The target is the hydrogenase maturation factor HypA from Streptomycetaceae: MHELSIALSVVEAVEEFAAGYPGERVEEVRLRVGALAGVEAEALDFSFAVVCEGTALAGARLAIEHVPAVVRCRPCEREFAVRPPLDLRCPACGGGSVECASGRELEIAAVVLGTAEGADEREVAGDVPSP

The starting design is a 78-residue helical minibinder: QKELKKLAFKIDALEFIKKNDDKRLRRFVYHIYDFLYFTDDDEEIFRVLERLLKRFKKNKDLREFLQKAKEKFKEFVQ

A model of the two together, with the target as the first chain:
Amino acid sequence: MHELSIALSVVEAVEEFAAGYPGERVEEVRLRVGALAGVEAEALDFSFAVVCEGTALAGARLAIEHVPAVVRCRPCEREFAVRPPLDLRCPACGGGSVECASGRELEIAAVVLGTAEGADEREVAGDVPSP
Amino acid sequence: QKELKKLAFKIDALEFIKKNDDKRLRRFVYHIYDFLYFTDDDEEIFRVLERLLKRFKKNKDLREFLQKAKEKFKEFVQ
């Protein structure tokens, strides 16, 4: 999925979520992005900022939490972390027959809300639909 | 036929860039072009362009660019 499409979907989901909190502004959106999701963080951040302009989310920060890649060796039934740059070989058997255990995440982890006065921020986690 | 659409998008993007000095908007138009270039699903392209048009109400040149791009896919989405 292209970063532009992701940014649109994130902003739309956060706008819908924020409608339940009138009088509060979105200060930050926390997004979990897996190492295997194929997402360029800088492009996503830029697209998010531009899409937010002229909306209630104008000026909101996008905070990206990177989720490491973990795969499971099918013959060995063992999980291992994918070594940089992208080593999928099983350390036990040397095989490359793996399935993804984590690292493909693309989800909104939290939305940080503040008042128009800016003095009090609070985090609301877990209830926002992901793109 | 796909290559012709990509060329038409590039021409429209260059025309926008000639008219606009805003570096941030120029960069955004390059992102739109990149999306259009690498996306094979014409319906997805059409929906994204519609969503962008809904969000950008004040910039006439950007809206014109987005409308031109959307019209290139209207016959395929119906």
């Amino acid at each position: 999925m292209h970063e532009l499409s992701i940014a649109l979907s994130v902003v739309e989901a956060v706008e819908e979520f924020a409608a339940g909190y009138p009088g509060e502004r979105v200060e930050e959106v926390r997004l979990r992005v897996g190492a295997l999701a194929g997402v360029e963080a800088e492009a996503l951040d830029f697209s998010f900022a531009v899409v937010c302009e002229g909306t209630a989310l104008a000026g909101a920060r996008l905070a990206i939490e990177h989720v490491p890649a973990v795969v499971r060796c099918r013959p060995c039934e063992r999980e291992f972390a994918v070594r940089p740059p992208l080593d999928l070989r099983c350390p036990a058997c040397g095989g490359g027959s793996v399935e993804c255990a984590s690292g493909r995440e693309l989800e909104i982890a939290a939305v940080v809300l503040g008042t128009a006065e800016g003095a009090d921020e609070r985090e609301v986690a877990g209830d926002v639909p992901s793109p | 036929q796909k290559e012709l659409k990509k060329l038409a998008f590039k021409i429209d993007a260059l025309e926008f860039i000639k008219k606009n000095d805003d570096k941030r908007l120029r960069r955004f138009v390059y992102h739109i072009y990149d999306f259009l270039y690498f996306t094979d699903d014409d319906e997805e392209i059409f929906r994204v362009l519609e969503r962008l048009l809904k969000r950008f109400k004040k910039n006439k040149d950007l809206r014109e660019f987005l409308q031109k791009a959307k019209e290139k896919f209207k016959e395929f989405v119906q």

All structures and effects here come from a predictive model, and real binding may differ.

The binder sits on HypA through its second and third helices. Its Phe28, Phe35, Val48, Leu52 and Phe56 cover a hydrophobic patch formed by target Leu4, Leu8, Phe46 and Val50. Around them, binder Arg24, Arg51 and Arg55 pair with target glutamates, and Asp34 hydrogen-bonds to target His2. Each variant is compared with the parent sequence, the best design up to that point. Residues belong to the binder unless marked as the target's.

## Variant 1

Phe28→Ile/Phe35→Met/Leu52→Ile changes three residues around target Leu4, with Phe28 also touching target Phe46 and Val50. Predicted affinity is far lower, and the binder cannot be placed reliably. All three replacements are hydrophobic, which suggests that the patch needs particular shapes as well as nonpolar surface.

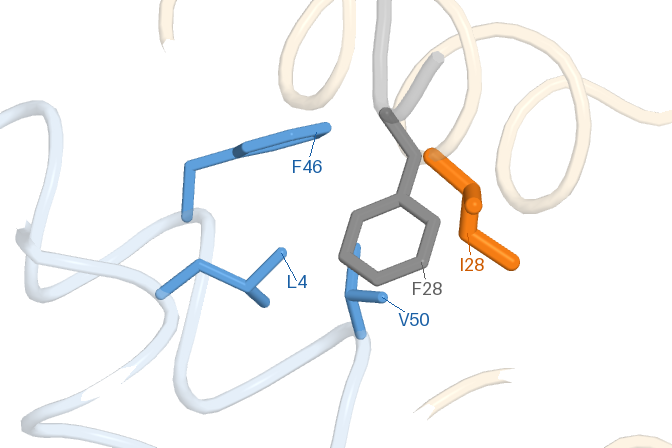
Phe28→Ile is shown with the old side chain in gray, the new one in orange, and target Leu4, Phe46 and Val50 in blue. The close-ups each come from a single predicted structure, whose polar contacts are dashed; the discussion ignores those that don't recur across predictions.

## Variant 2

Ala69→Ser alters a helix 4 residue with no consistent target contact. The variant is predicted to bind better and becomes the parent sequence. Ser69 also stays off the target, while Glu44 gains a hydrogen bond to target Ser5. Any benefit is presumably indirect, perhaps a small adjustment of the helices.

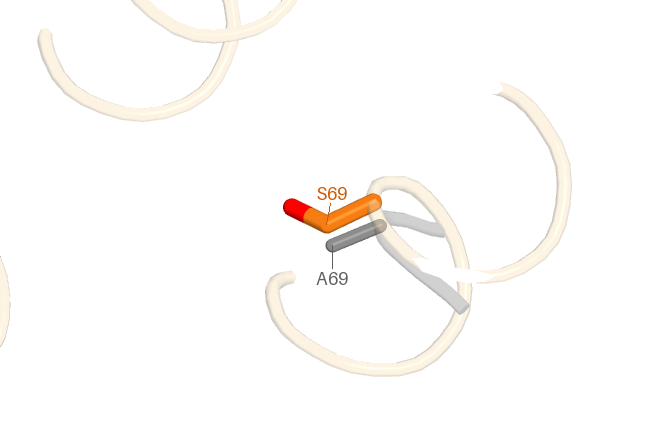
Ala69→Ser is shown with no target residue close enough to draw.

## Variant 3

Arg27→Tyr/Phe28→Met/Arg55→Tyr replaces two residues lying against target Phe46, along with the arginine that pairs with target Glu15. It is predicted to diminish binding greatly. No dependable pose emerges, possibly because a central ring and a salt bridge are removed together.

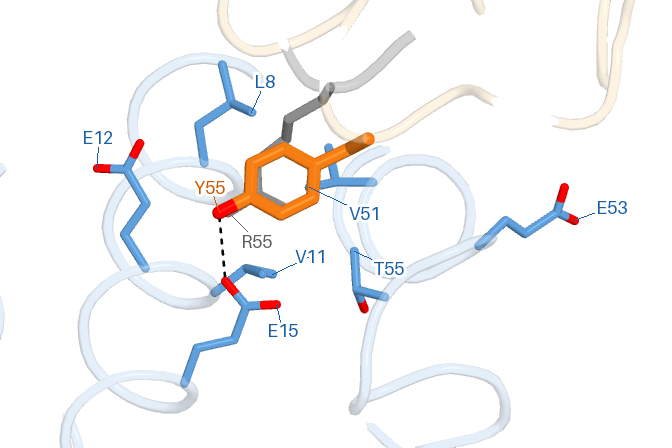
Arg55→Tyr appears among target Glu12, Glu15, Val51 and Thr55.

## Variant 4

Phe38→Glu puts an acid at a helix 2 position that makes no regular contact with HypA. Predicted affinity is lower. Glu38 only grazes target His2, and the hydrogen bonds from Asp34 to target His2 and from Glu44 to target Ser5 disappear. Those losses may account for the decline in this parent sequence.

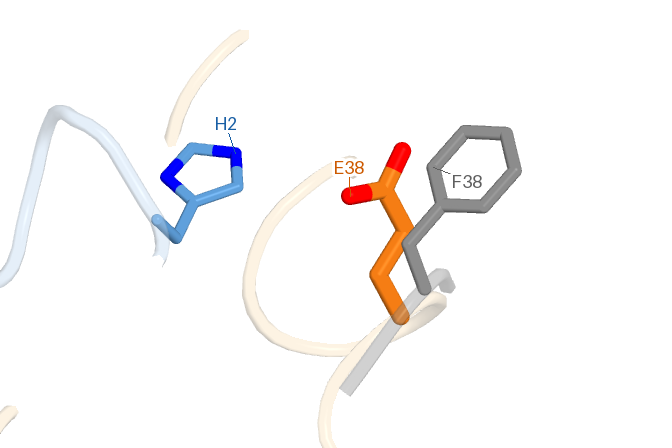
Phe38→Glu is drawn beside target His2.

## Variant 5

Arg24→Tyr/Arg51→Glu/Arg55→Ile/Phe56→Pro replaces the arginines paired with target Glu53, Glu12 and Glu15, plus the ring resting on target Val50. The result is far inferior by the score, and its placement is uncertain. Glu51 probably repels target Glu12, and proline may distort helix 3, though neither effect is isolated.

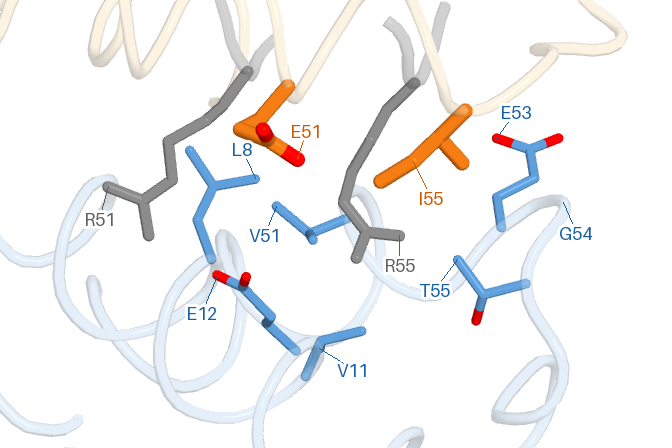
Arg51→Glu/Arg55→Ile is shown near target Leu8, Val11, Glu12 and Val51.

## Variant 6

Phe35→Ala/Leu52→Ser/Arg55→Met acts on the ring over target His2 and Leu4, the leucine against target Leu4 and Leu8, and the salt bridge to target Glu15. This variant is predicted to bind much worse. The model finds no convincing complex, plausibly because alanine and serine leave the target leucines poorly covered and methionine carries no charge.

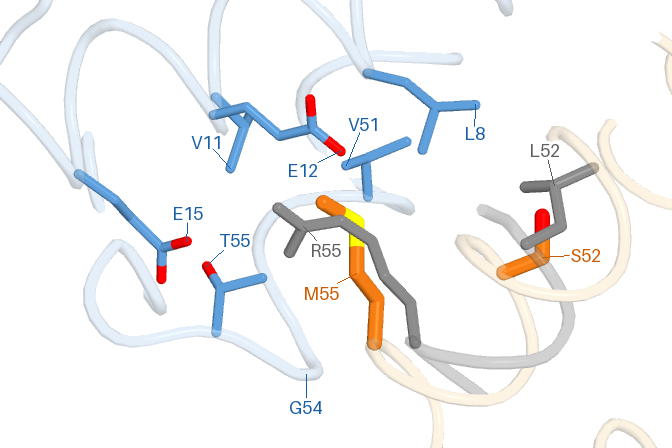
Leu52→Ser/Arg55→Met appears with target Leu8, Glu12, Glu15 and Val51.

## Variant 7

Phe28→Tyr/Asp34→Ala/Val48→Leu alters the central ring, the hydrogen-bond partner of target His2, and a valine touching target Leu4, Ser5 and Leu8. Predicted affinity is much lower, with no trustworthy pose. A buried hydroxyl, a missing hydrogen bond or crowding by leucine could each contribute.

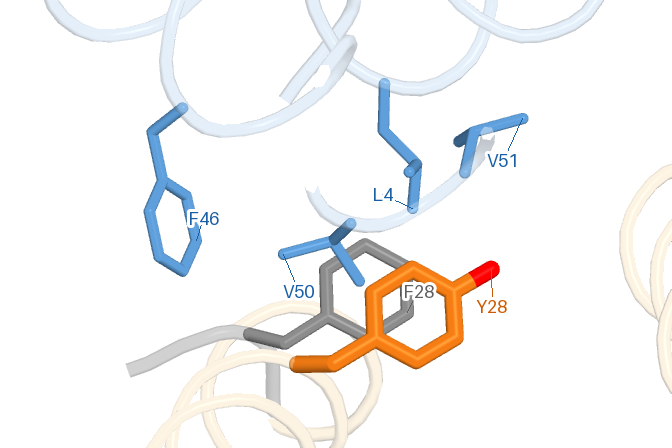
Phe28→Tyr is drawn with target Leu4, Phe46, Val50 and Val51.

## Variant 8

In Arg27→Lys/Leu52→Asp/Phe56→Met, the outgoing arginine touches target Phe46, the leucine target Leu4 and Leu8, and the phenylalanine target Val50. The combination is predicted to diminish binding sharply. Its contacts cannot be read reliably, but Asp52 is a likely culprit, since burying a charge against leucines is costly.

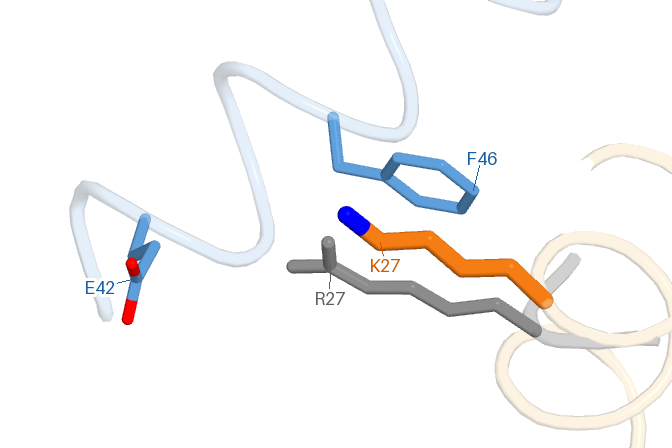
Arg27→Lys is laid onto the parent's pose, beside target Glu42 and Phe46.

## Variant 9

Phe28→Ser/Val48→Met/Arg55→His changes two hydrophobic neighbors of target Leu4 and the partner of target Glu15. By the score it is far inferior, and the binder has no well-defined position. Serine probably leaves a cavity, while histidine is shorter than arginine and mostly uncharged.

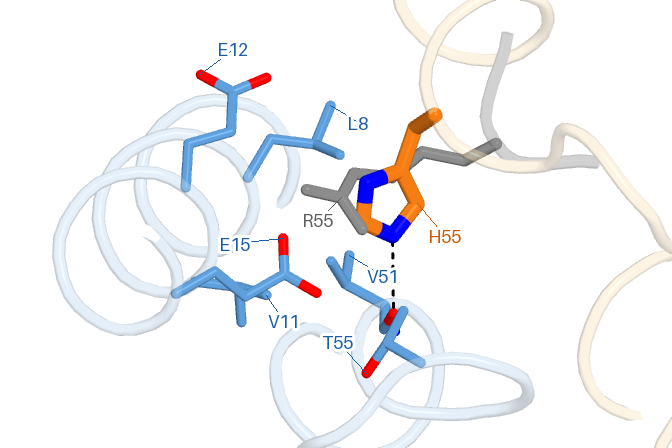
Arg55→His is shown near target Glu12, Glu15, Val51 and Thr55.

## Variant 10

Arg24→Thr/His31→Glu/Phe38→Glu runs along helix 2. Arg24 touches target Phe46 and pairs with target Glu53, His31 lies against target Ala43 and Phe46, and Phe38 has no lasting contact. Together the substitutions are predicted to boost binding, and all three enter the parent sequence.

Thr24 and Glu31 both keep contact with target Phe46, and Glu38 brushes target His2. The salt bridge to target Glu53 is therefore dispensable here. Because Phe38→Glu alone is unfavorable, the other two substitutions seem either to outweigh it or to change its effect, although the contacts do not show how.

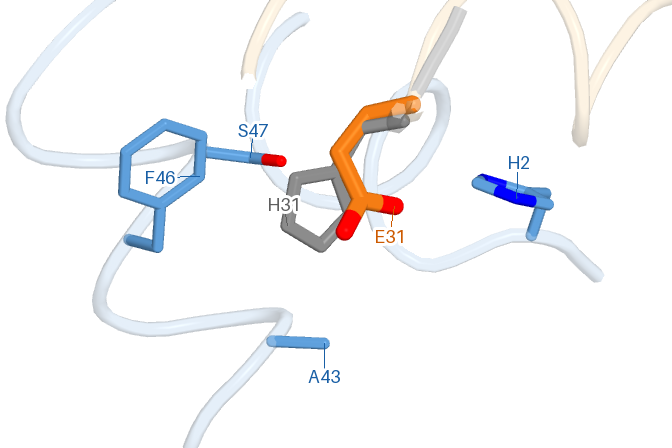
His31→Glu appears with target His2, Ala43, Phe46 and Ser47.

## Variant 11

Lys6→Arg/Leu53→Ile/Lys74→Glu affects helices 1, 3 and 4 at positions without persistent target contacts. Predicted affinity is higher, making this the new parent sequence. The replacements do not engage HypA either, so the contacts leave the gain unexplained.

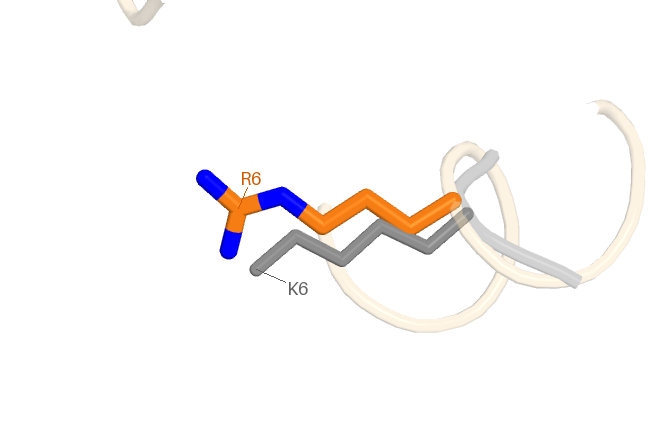
Lys6→Arg is shown with no target residue in drawing range.

## Variant 12

Ile32→Lys/Asp34→Leu/Arg51→Glu replaces a contact with target Leu4, the hydrogen bond to target His2, and an arginine that engages target Leu8, Ser9 and Glu12. The variant is predicted to bind far worse and yields no credible pose. Each replacement looks mismatched: a charge beside a leucine, a hydrocarbon in place of a hydrogen-bond partner, and an acid facing an acid.

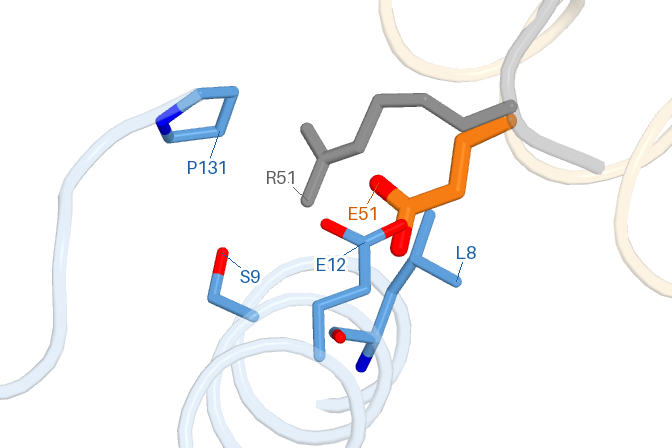
Arg51→Glu is overlaid on the parent's pose, with target Leu8, Ser9, Glu12 and Pro131.

## Variant 13

Phe28→Met/Arg55→Val/Phe56→Met exchanges both rings touching target Val50 and the arginine that meets target Glu15 and Val51. Predicted affinity is far lower. Met28 still reaches target Leu4 and Val50 but loses target Phe46 and Val51, while Met56 keeps target Val50. Val55 touches only target Thr55, and Asp34 loses its hydrogen bond to target His2. Reduced coverage of the patch and the missing polar links probably share the blame.

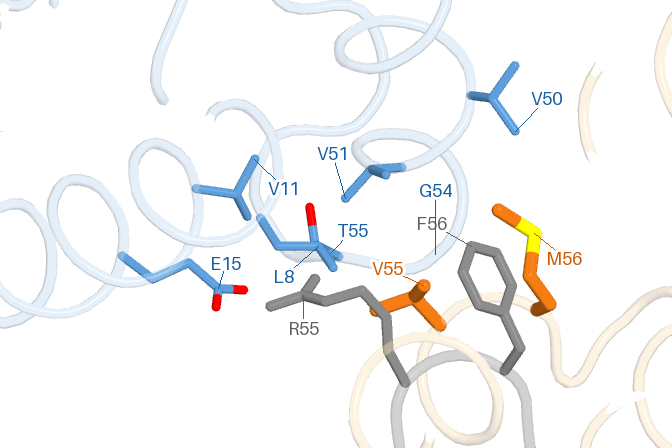
Arg55→Val/Phe56→Met is drawn with target Glu15, Val50, Val51 and Thr55.

## Variant 14

Arg27→Phe/Phe28→Leu/Phe35→Asp/Leu52→Ile changes an arginine now paired with target Glu42 and three residues surrounding target Leu4. It is predicted to diminish binding severely, leaving the arrangement of the complex unresolved. Likely causes include the lost salt bridge, a smaller central side chain and an acid on the hydrophobic patch.

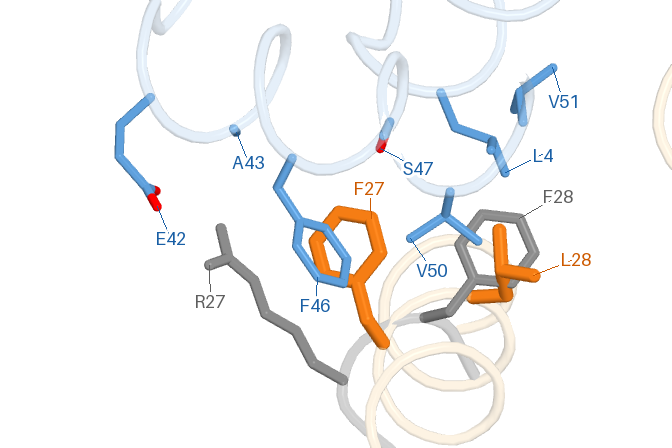
Arg27→Phe/Phe28→Leu is placed on the parent's pose, near target Leu4, Glu42, Phe46 and Val50.

## Variant 15

Arg27→Tyr/Asp34→Thr/Phe35→Tyr alters the arginine at target Glu42 and Phe46, together with two residues contacting target His2. This design is greatly inferior by the score and cannot be positioned with confidence. The site around target His2 may demand precise geometry, but removing the salt bridge could matter as much.

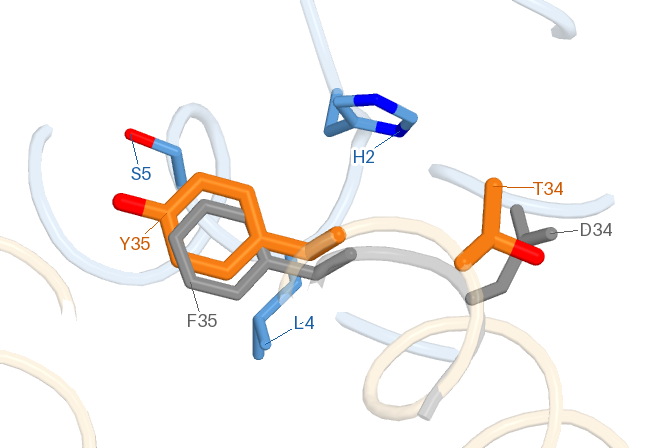
Asp34→Thr/Phe35→Tyr appears beside target His2, Leu4 and Ser5.

## Variant 16

Phe46→Gly/Glu50→Asp/Asp61→Pro/Gln67→Glu changes binder residues in helices 3 and 4, none in regular contact with HypA. The variant is predicted to bind better, and all four substitutions are carried forward. The new residues remain off the interface, but Phe35 gains a backbone hydrogen bond to target His2, and Arg47 gains a hydrogen bond to the backbone of target Pro131. A subtle repositioning of the helices may be responsible, though no single substitution can be credited.

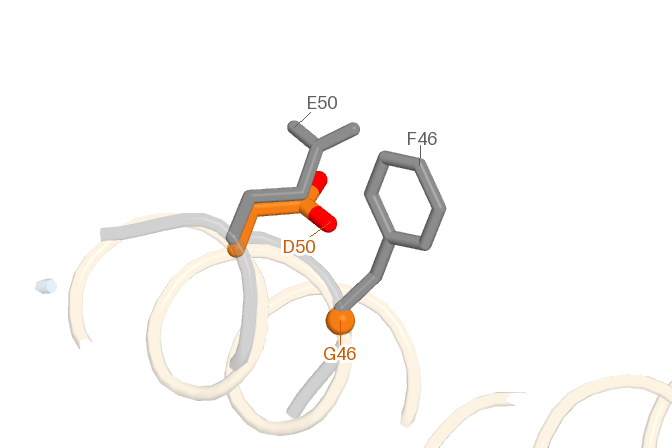
Binder Phe46→Gly/Glu50→Asp is shown with no target residue near enough to include.

## Variant 17

Arg47→Lys replaces the arginine that rests on target Pro131 and hydrogen-bonds to its backbone. Predicted affinity is essentially unchanged, and the parent sequence keeps Arg47. Lys47 only skims target Pro131, which suggests that this hydrogen bond contributes little.

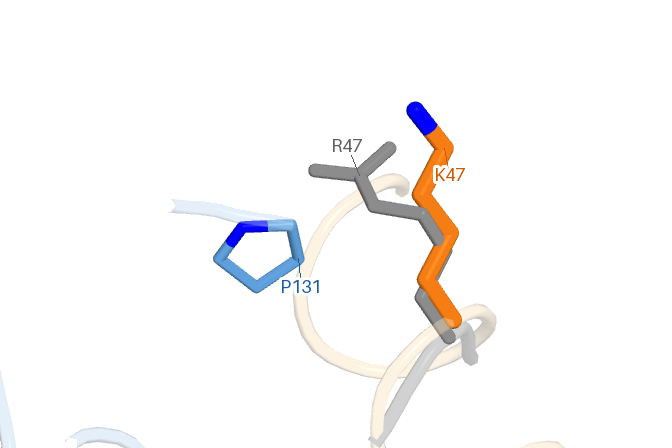
Arg47→Lys is drawn next to target Pro131.

## Variant 18

Asp22→Asn/Lys23→Glu/Thr24→Arg/Glu31→Tyr combines two positions lacking stable contacts with Thr24 and Glu31, which both touch target Phe46. It is predicted to bind much worse. Arg24 restores the salt bridge to target Glu53 but leaves target Phe46, while Tyr31 lies against target Ala43 and Phe46. Elsewhere, Ile32 loses target Leu4, and Phe35 loses its backbone hydrogen bond to target His2. The substitutions may together unsettle helix 2 by more than the new contacts repay.

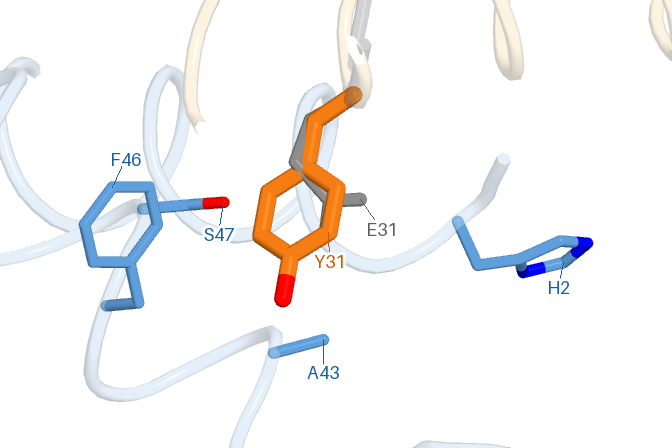
Glu31→Tyr is shown with target His2, Ala43, Phe46 and Ser47.

## Variant 19

Phe35→Leu/Glu44→Ile/Arg47→Ala/Leu52→Ala changes Phe35 and Leu52, both on target Leu4, and two residues touching target Pro131. Predicted affinity is much lower, and the binder shifts on HypA. Leu35 meets target Leu4 and Leu8, Ile44 grazes target Leu8, Ala52 hardly reaches target Val50, and Ala47 has no consistent partner. Arg27 moves from target Glu42 and Phe46 to target Glu3 and Glu40, Thr24 hydrogen-bonds to target Glu42, and Phe28 loses target Val51. The smaller side chains at positions 35 and 52 plausibly let the helices slide.

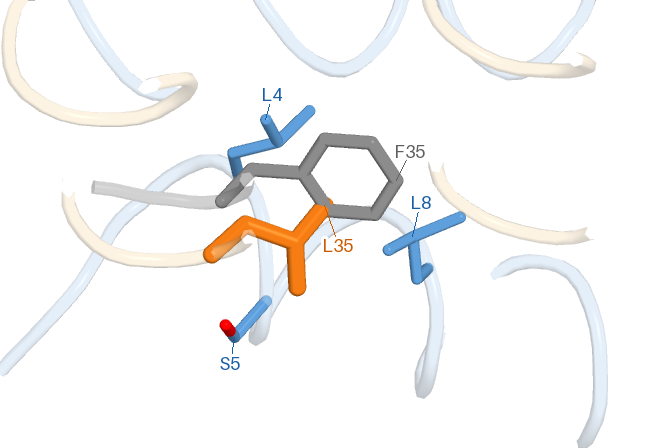
Phe35→Leu is shown with the parent binder laid onto the new pose, near target Leu4, Ser5 and Leu8.

## The resulting design

The best design overall is variant 16, with a predicted affinity far higher than that of the starting design: QKELKRLAFKIDALEFIKKNDDKTLRRFVYEIYDFLYETDDDEEIGRVLDRLIKRFKKNKPLREFLEKSKEKFEEFVQ

It accumulates Ala69→Ser, Arg24→Thr/His31→Glu/Phe38→Glu, Lys6→Arg/Leu53→Ile/Lys74→Glu and Phe46→Gly/Glu50→Asp/Asp61→Pro/Gln67→Glu, and its interface is modelled with confidence.

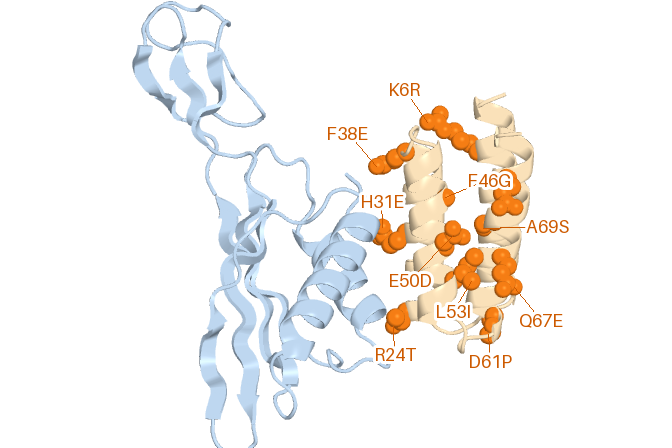
The whole final complex shows the target in pale blue, the binder in pale orange, and side chains that differ from the start as orange spheres.

## What HypA wants from a binder

The predictions favor a closely fitted hydrophobic center. Phe28 spans target Leu4, Phe46, Val50 and Val51, Phe35 covers target His2 and Leu4, and Phe56 meets target Val50. Aliphatic Ile32 and Leu52 complete the packing around target Leu4, with Leu52 also reaching target Leu8.

Around that center, they favor arginines facing acids: Arg27, Arg51 and Arg55 pair with target Glu42, Glu12 and Glu15, respectively. Asp34 supplies a hydrogen bond to target His2. Every variant that alters these central or surrounding residues is predicted to bind far worse, but each changes several at once, so their individual importance remains an inference.

Beside target Phe46, the predictions favor the combination containing Thr24 and Glu31, while the links to target Glu53 and Pro131 appear optional. The other predicted gains come from positions without direct contacts, making these reasonable places to explore. The changes to avoid, on this evidence, are shrinking or reshaping the central side chains, placing polar or charged groups on the hydrophobic patch, and removing or reversing the positive charges that face target Glu12, Glu15 and Glu42.